A minibinder for bacteriophage lambda head decoration protein D

How does a helical binder grip a patch of exposed β-strands? That was the chemical problem posed by bacteriophage lambda head decoration protein D. Its site offered leucines, valines and a phenylalanine to be shielded from water, bordered by polar side chains and loop backbone that could take hydrogen bonds.

The target sequence was: MKTRAHGSPDQGITLPLTVPEGAQEGIPMPYGSGGLIVVPVTARVTEADLKNPAKSLPQGLRAGQASCYLVGVQLVLSVPLPDGIPEGGVVAVQEGAFSDPAMGTIVGWKVNGKLALRSSQ

The starting binder, 94 residues long, was: SRREELYRRMMEAVDEIERLVERRDKKGLERKFKELLRFMKENRINLSLQKRVRKLAVVMNALVAGEPSEEYRRDKKNLIEFLRREVEEWRRNQ

Folding the sequences together gives this model.
Amino acid sequence: MKTRAHGSPDQGITLPLTVPEGAQEGIPMPYGSGGLIVVPVTARVTEADLKNPAKSLPQGLRAGQASCYLVGVQLVLSVPLPDGIPEGGVVAVQEGAFSDPAMGTIVGWKVNGKLALRSSQ
Amino acid sequence: SRREELYRRMMEAVDEIERLVERRDKKGLERKFKELLRFMKENRINLSLQKRVRKLAVVMNALVAGEPSEEYRRDKKNLIEFLRREVEEWRRNQ
């Protein structure tokens, strides 16, 4: 049975993300090593899928990608981020600036080069 | 009431923050967030809201430091709305 972690359509953030082989539609999975959870809402696209004219695929996905809901993300923002944060890694703040996650408070994650701002608790 | 006066004062600060973001006044924005946080501390606004506002200050300062774009216009609107919602939730939960 597939389990989907859908927010309401007006509250969810969905992005094309590269996901590992075996990612399944409707099944929550970690994205990166920072604790962000995503839920694919499409199947992972393969090279064969892209070449198959009988297959109905969402536009804009490349091989290895699925459209994914970002769990617990309020906004995705194009703000400058410090160098060295891996995709899916934690973004933290301390003393008025972005900081090392070990030293600061988590505000979200890096996703597609942008800040996925964590929802308020 | 006291709660309503505190709400009004915080929302006035948010309105000024919005104007400072619109004008990309980075120094003014930094100063205004410090004033708001000081006001909140002095009036014993709950620590969780103070922490959330502190996080938003960093994010908004980073947004203003970035390049203007269509994404910037959308992002500033969304962040200001988020800040307003935080103050409104505080008001409702008092």

The binder met this site with helices 3 and 4. All structures and binding outcomes here came from computation, and none was measured. Each step made one or two replacements in the reference, meaning the best design up to that point.

1. Against the starting reference, Ala62 to Ile likely lost on binding, and by a wide margin. The alanine, in helix 3, had rested against the target's Phe98. With isoleucine, the complex could not be modelled reliably, perhaps because a branched side chain needed more room than a methyl group had left.

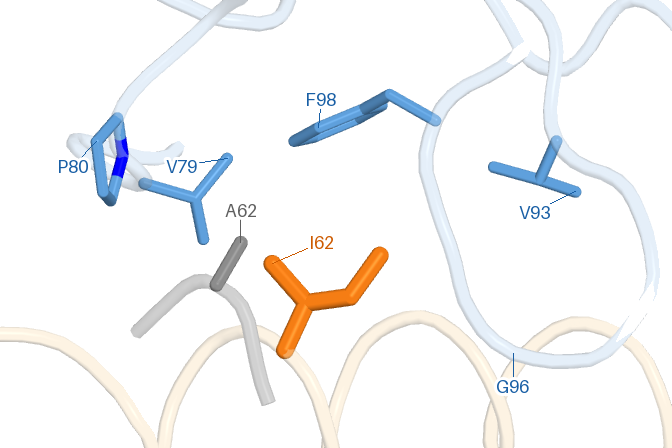
Ala62 to Ile near the target's Val79, Val93 and Phe98, with the old side chain gray, the new one orange and target residues blue. These views use one predicted model apiece and draw its polar contacts as dashes; the text follows the consensus of the predictions, so the two can differ.

2. Next came Phe82 to Tyr, in helix 4, and predicted binding was enhanced. The ring still lay against the target's Gln74 and Leu117, while the added hydroxyl formed a hydrogen bond to its Ser120. That bond plausibly explained the gain. The variant became the reference.

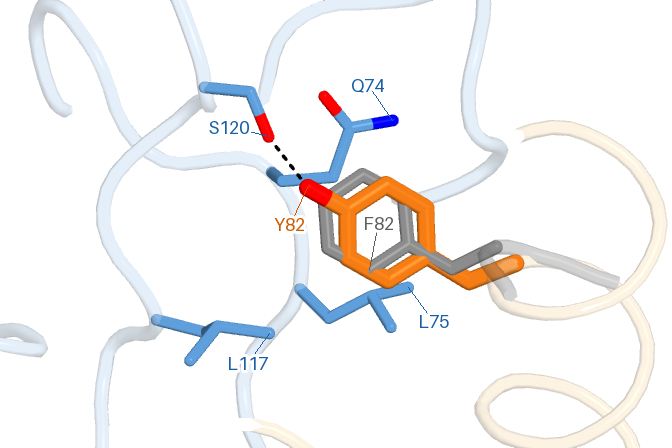
Phe82 to Tyr beside the target's Gln74, Leu117 and Ser120.

3. The Tyr82 to Asn variant lost a great deal of predicted affinity. Asparagine hydrogen-bonded to the target's Gln74 but gave up the ring's packing and the link to Ser120. A small polar group was apparently a poor substitute for nonpolar surface, and tyrosine stayed.

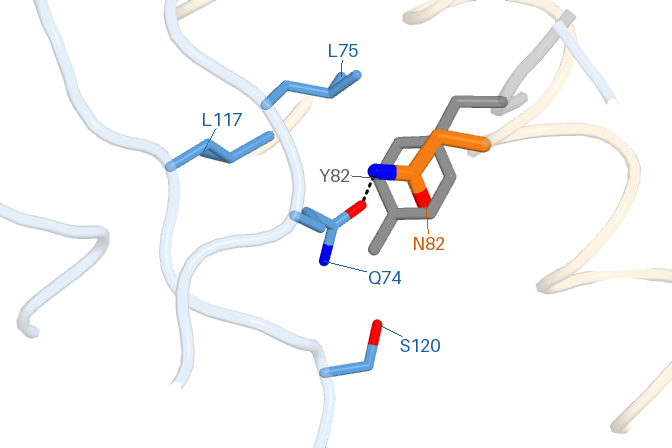
Tyr82 to Asn beside the target's Gln74, Leu117 and Ser120.

4. Carrying Asp75 to Met, the binder was expected to attach far less firmly. This helix 4 aspartate had touched the target's Leu77 and hydrogen-bonded to the backbone of Ser78. The variant had no dependable binding position, possibly because methionine could not replace the carboxylate as an acceptor.

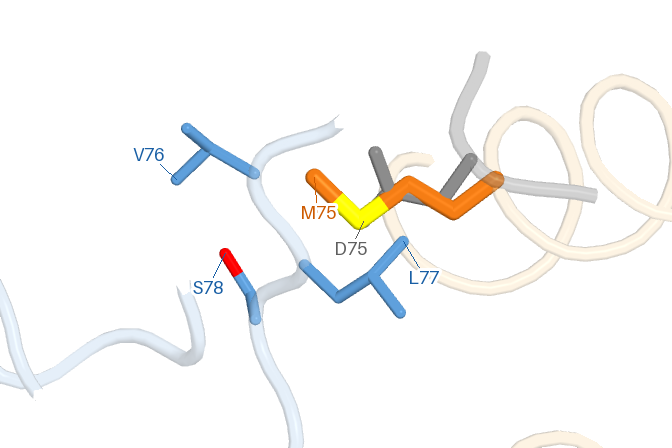
Asp75 to Met near the target's Val76, Leu77 and Ser78.

5. Next to the reference, the Tyr82 to Leu variant bound better in the model. Leucine kept contact with the target's Gln74 but lost Leu117 and the Ser120 hydrogen bond, so the contacts did not explain the gain. A compact nonpolar side chain may simply have fitted more comfortably. This became the new reference.

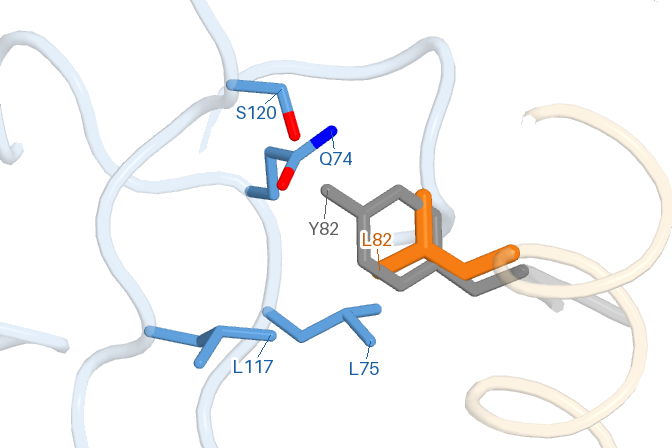
Tyr82 to Leu beside the target's Gln74, Leu75, Leu117 and Ser120.

6. For Leu79 to Tyr, the computed outcome was strongly negative. The leucine, in helix 4, had nestled against the target's Leu77, and the variant could not be placed with confidence. A rigid ring tipped with a hydroxyl probably suited that greasy spot badly.

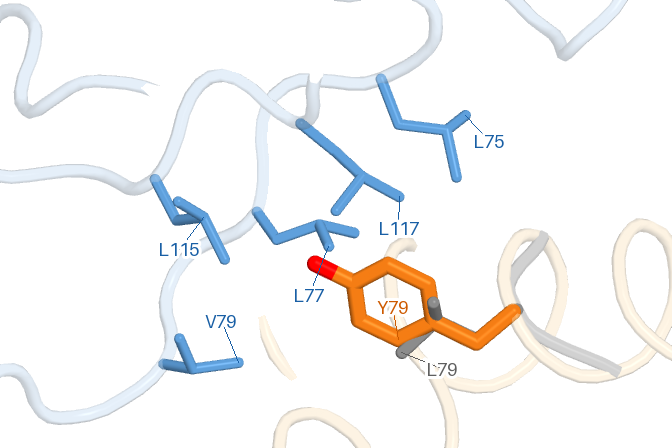
Leu79 to Tyr, with the variant laid onto the earlier design's pose, near the target's Leu75, Leu77 and Leu117.

7. Arg54 to Lys together with Ala65 to Glu likely tied with the reference. In helix 3, neither residue at position 54 held a lasting target contact, and both residues at 65 only grazed the target's Pro80. The binder's Glu81 came near the target's like-charged Asp10, without evident net cost. The pair was not kept.

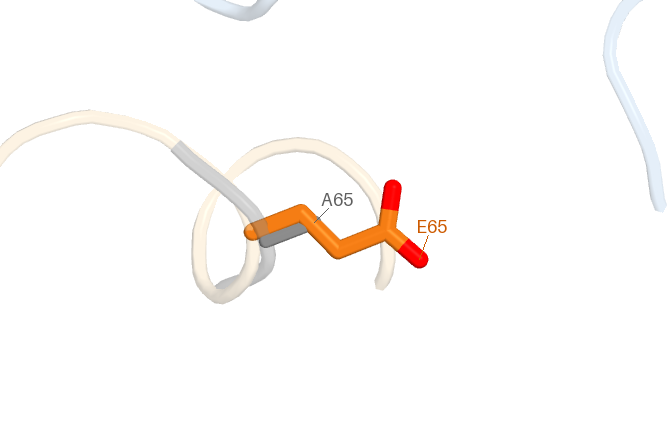
Ala65 to Glu, with no target residue close enough to be drawn.

8. With Leu63 to Ser and Tyr72 to Pro, predicted binding was diminished. Serine, in helix 3, hardly reached the target's Val79, which leucine had covered. Position 72 made no steady target contact either way, but proline could have disturbed helix 4. Either replacement might have been responsible.

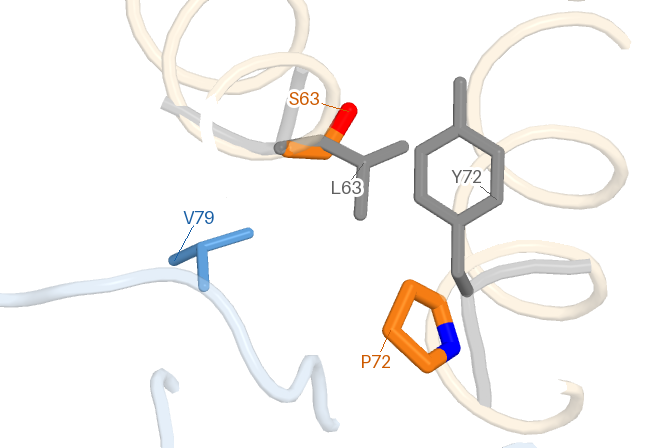
Leu63 to Ser and Tyr72 to Pro, with the target's Val79.

9. The variant with Ala65 to Glu alone roughly kept its predicted affinity. Glutamate again just brushed the target's Pro80, while the binder's Ala62 picked up contact with Val79. Position 65 seemed peripheral enough to tolerate a charge, and the reference stood.

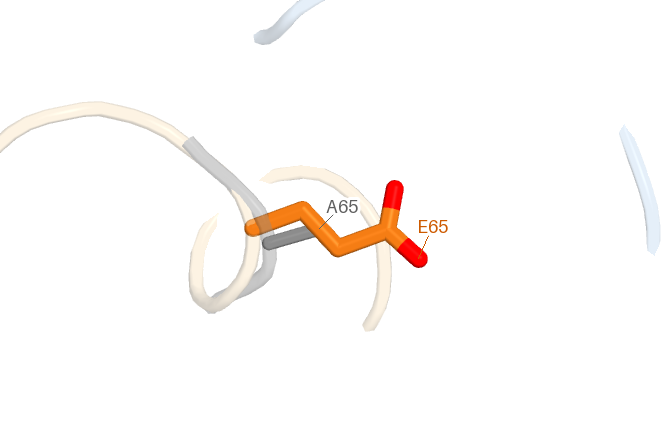
Ala65 to Glu, with no target residue near enough to appear.

10. Carrying Arg74 to Leu, the binder was expected to attach about as firmly as before. The helix 4 arginine had sat near the target's positively charged Lys114, whereas leucine leaned on its His6. Trading a possible repulsion for packing looked attractive, but evidently mattered little, and arginine stayed.

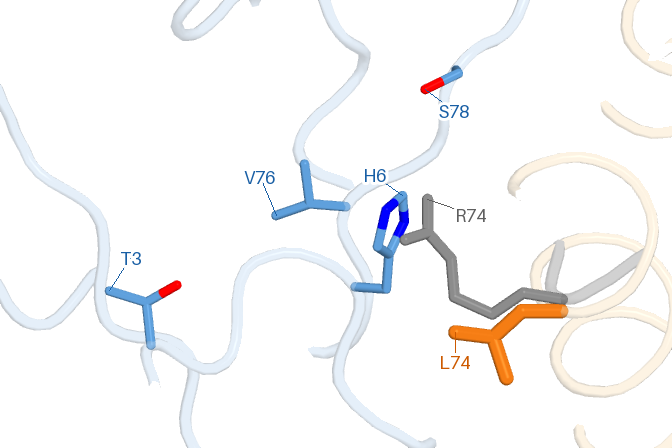
Arg74 to Leu near the target's Thr3, His6, Val76 and Ser78.

11. The Leu79 to Val variant bound worse than the reference in the model. Valine still touched the target's Leu77, but the binder's Val59 lost Leu115, while its Ala62 gained Val79. Since both a larger and a smaller residue had fallen short, position 79 appeared to need leucine's particular shape.

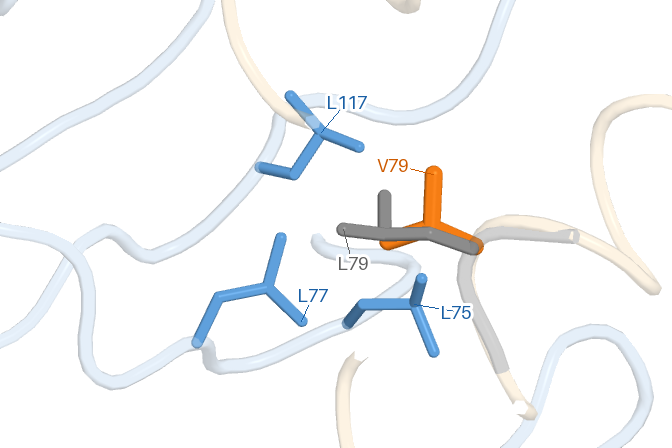
Leu79 to Val near the target's Leu75, Leu77 and Leu117.

12. For Lys55 to Ala with Gly66 to Ser, the computed outcome was positive. In helix 3, lysine had lain across the target's Thr105 and Val107, while alanine only skimmed Val93 and Val107. In the loop, serine made fuller contact with the target's Pro80 than glycine had. The binder's Arg52 also gained hydrogen bonds to Gln74 and the Arg118 backbone, and its Leu82 reached Leu75. The binder may have settled more snugly, though neither replacement could be credited alone. Both entered the reference.

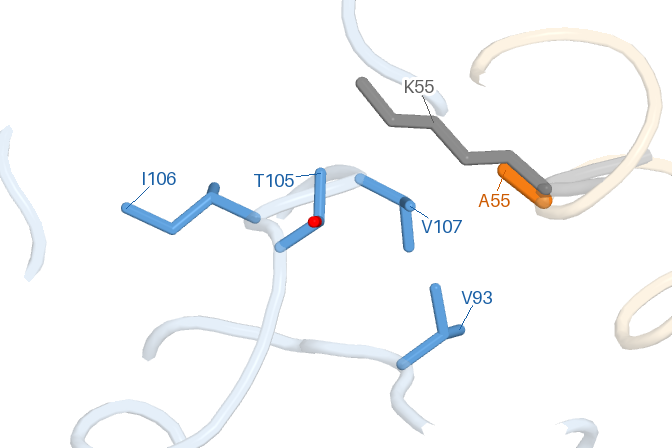
Lys55 to Ala near the target's Val93, Thr105 and Val107.

13. Against this reference, Asn78 to Lys likely lost on binding. Both helix 4 side chains touched the target's Leu75, but only asparagine hydrogen-bonded to the Gly7 backbone. The binder shifted, losing the hydrogen bonds from its Arg52 and the salt bridge from its Arg85 to Asp10. The short amide may have helped hold that arrangement.

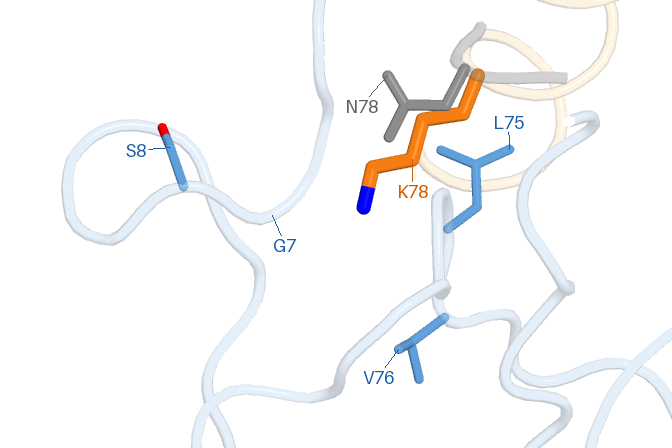
Asn78 to Lys near the target's Gly7, Ser8 and Leu75.

14. With Val58 to Leu and Arg74 to Lys, predicted binding was diminished. Valine, in helix 3, had fitted among the target's Val93, Gly96, Ala97 and Phe98, whereas leucine met only Val93 and Thr105. Lysine lost arginine's faint touch on His6. The binder moved, and its Arg52 hydrogen bonds disappeared. Given the tolerance of position 74 in step 10, Leu58 was the likelier cause, although it was not tested alone.

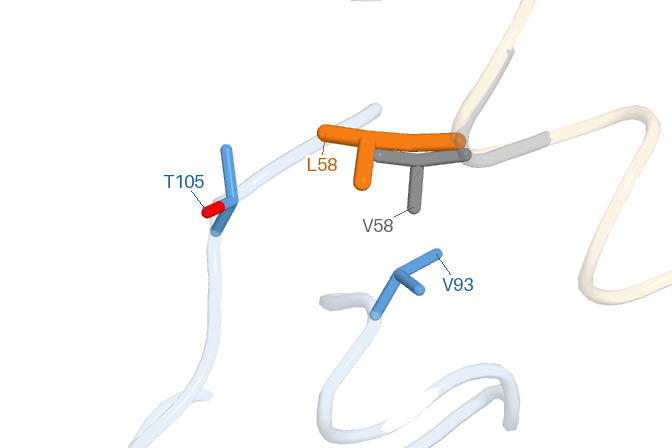
Val58 to Leu, with the old binder laid onto the new pose, near the target's Val93 and Thr105.

15. The Leu82 to Phe variant lost predicted affinity. Leucine by now touched the target's Pro9, Gln74 and Leu75; the ring kept Leu75 and reached Leu117 instead of the others. Hydrogen bonds from the binder's Arg52 to Gln74 and from its Asn78 to Gly7 were lost, suggesting that the ring unsettled nearby polar contacts.

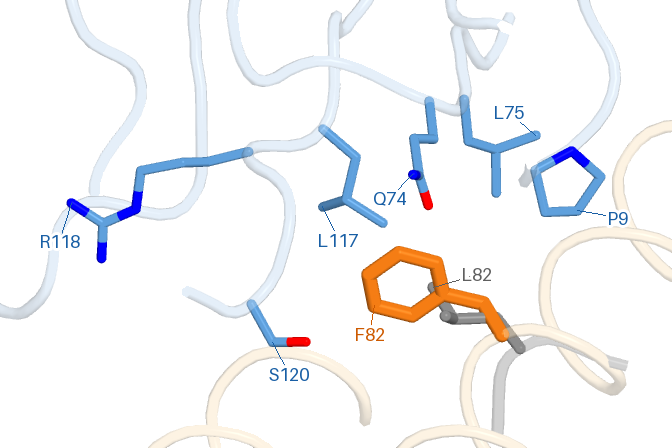
Leu82 to Phe among the target's Pro9, Gln74, Leu75 and Leu117.

16. Carrying Val59 to Met, the binder was expected to attach less firmly. This helix 3 valine had touched the target's Leu115, and methionine added Val107 and Leu117. However, the binder's Ala62 parted from Phe98, so the longer side chain may have propped the helix away.

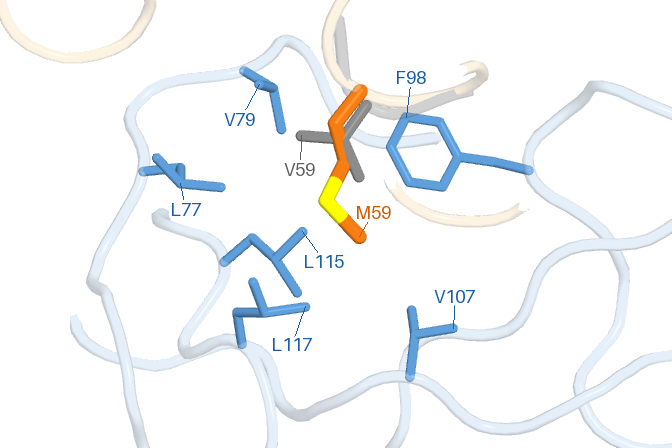
Val59 to Met near the target's Phe98, Val107, Leu115 and Leu117.

17. The variant with Arg52 to Phe and Asp75 to Arg bound far worse in the model, which found no trustworthy arrangement for it. Phenylalanine, in helix 3, could not supply arginine's hydrogen bonds to the target's Gln74 and Arg118 backbone, and position 75 lost the carboxylate that had bonded to Ser78. Removing that aspartate had been costly by itself in step 4, so the share owed to Arg52 remained unknown.

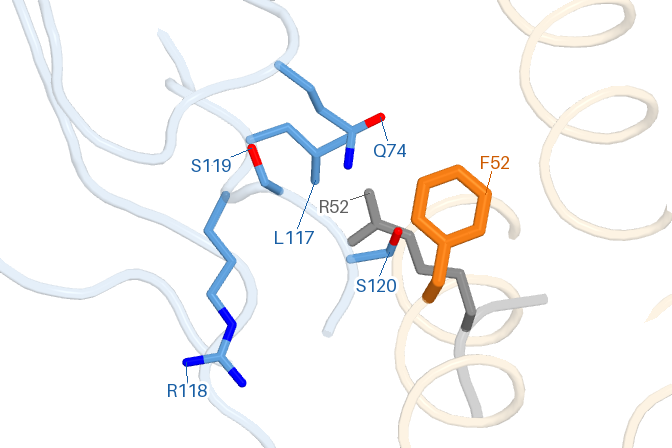
Arg52 to Phe near the target's Gln74, Arg118 and Ser120.

18. For Val58 to Ser, the computed outcome was strongly negative. Of valine's partners on the target, serine kept only Val93. The binder slid into new contacts with Gly96 and Val107, but its Arg52 lost its hydrogen bonds and its Glu71 lost a salt bridge to Lys114. Valine's nonpolar, branched shape seemed to seat helix 3.

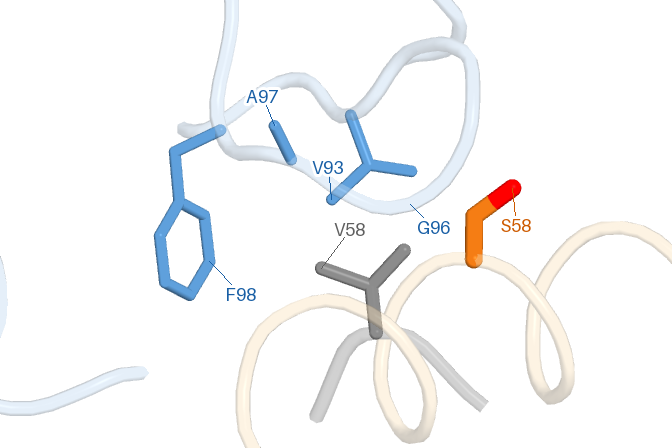
Val58 to Ser beside the target's Val93, Gly96, Ala97 and Phe98.

The best design was therefore the reference from step 12, carrying Lys55 to Ala, Gly66 to Ser and Phe82 to Leu. It was predicted to bind far better than the start, with a confidently modelled interface.

Its sequence was: SRREELYRRMMEAVDEIERLVERRDKKGLERKFKELLRFMKENRINLSLQKRVRALAVVMNALVASEPSEEYRRDKKNLIELLRREVEEWRRNQ

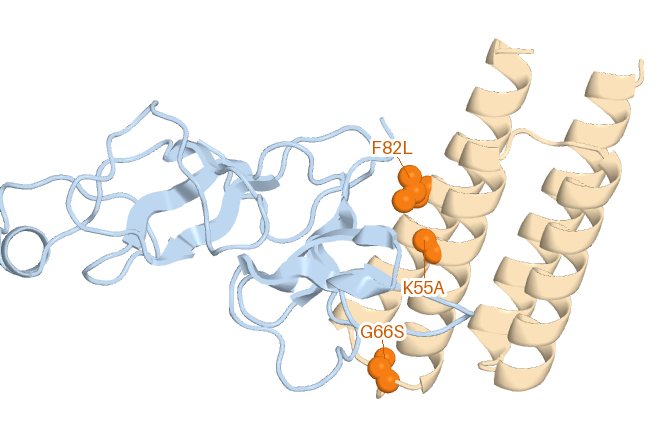
The whole final complex, with the target pale blue, the binder pale orange and the side chains that differ from the start as orange spheres.

What did this target want? The predictions favored closely fitted, modestly sized nonpolar side chains. On helix 3, the binder's Val58 and Ala62 met the target's Phe98 region, Val59 met Leu115, and Leu63 met Val79. On helix 4, Leu79 met the target's Leu77, and leucine at 82 outdid the aromatic rings beside Gln74.

Around that core, the predictions favored keeping the binder's Asp75 and Asn78, short polar residues that bonded to target backbone. The binder's Arg52, Glu71, Arg85 and Glu86 supplied further polar links, though none was tested alone. Ala55 and Ser66 were favored as a pair, while positions 54, 65 and 74 tolerated change. The things to avoid, by these predictions, were extra bulk at 59, 62 or 79, a shorter side chain at 79, small polar residues at 58 or 82, and the loss of those backbone hydrogen bonds.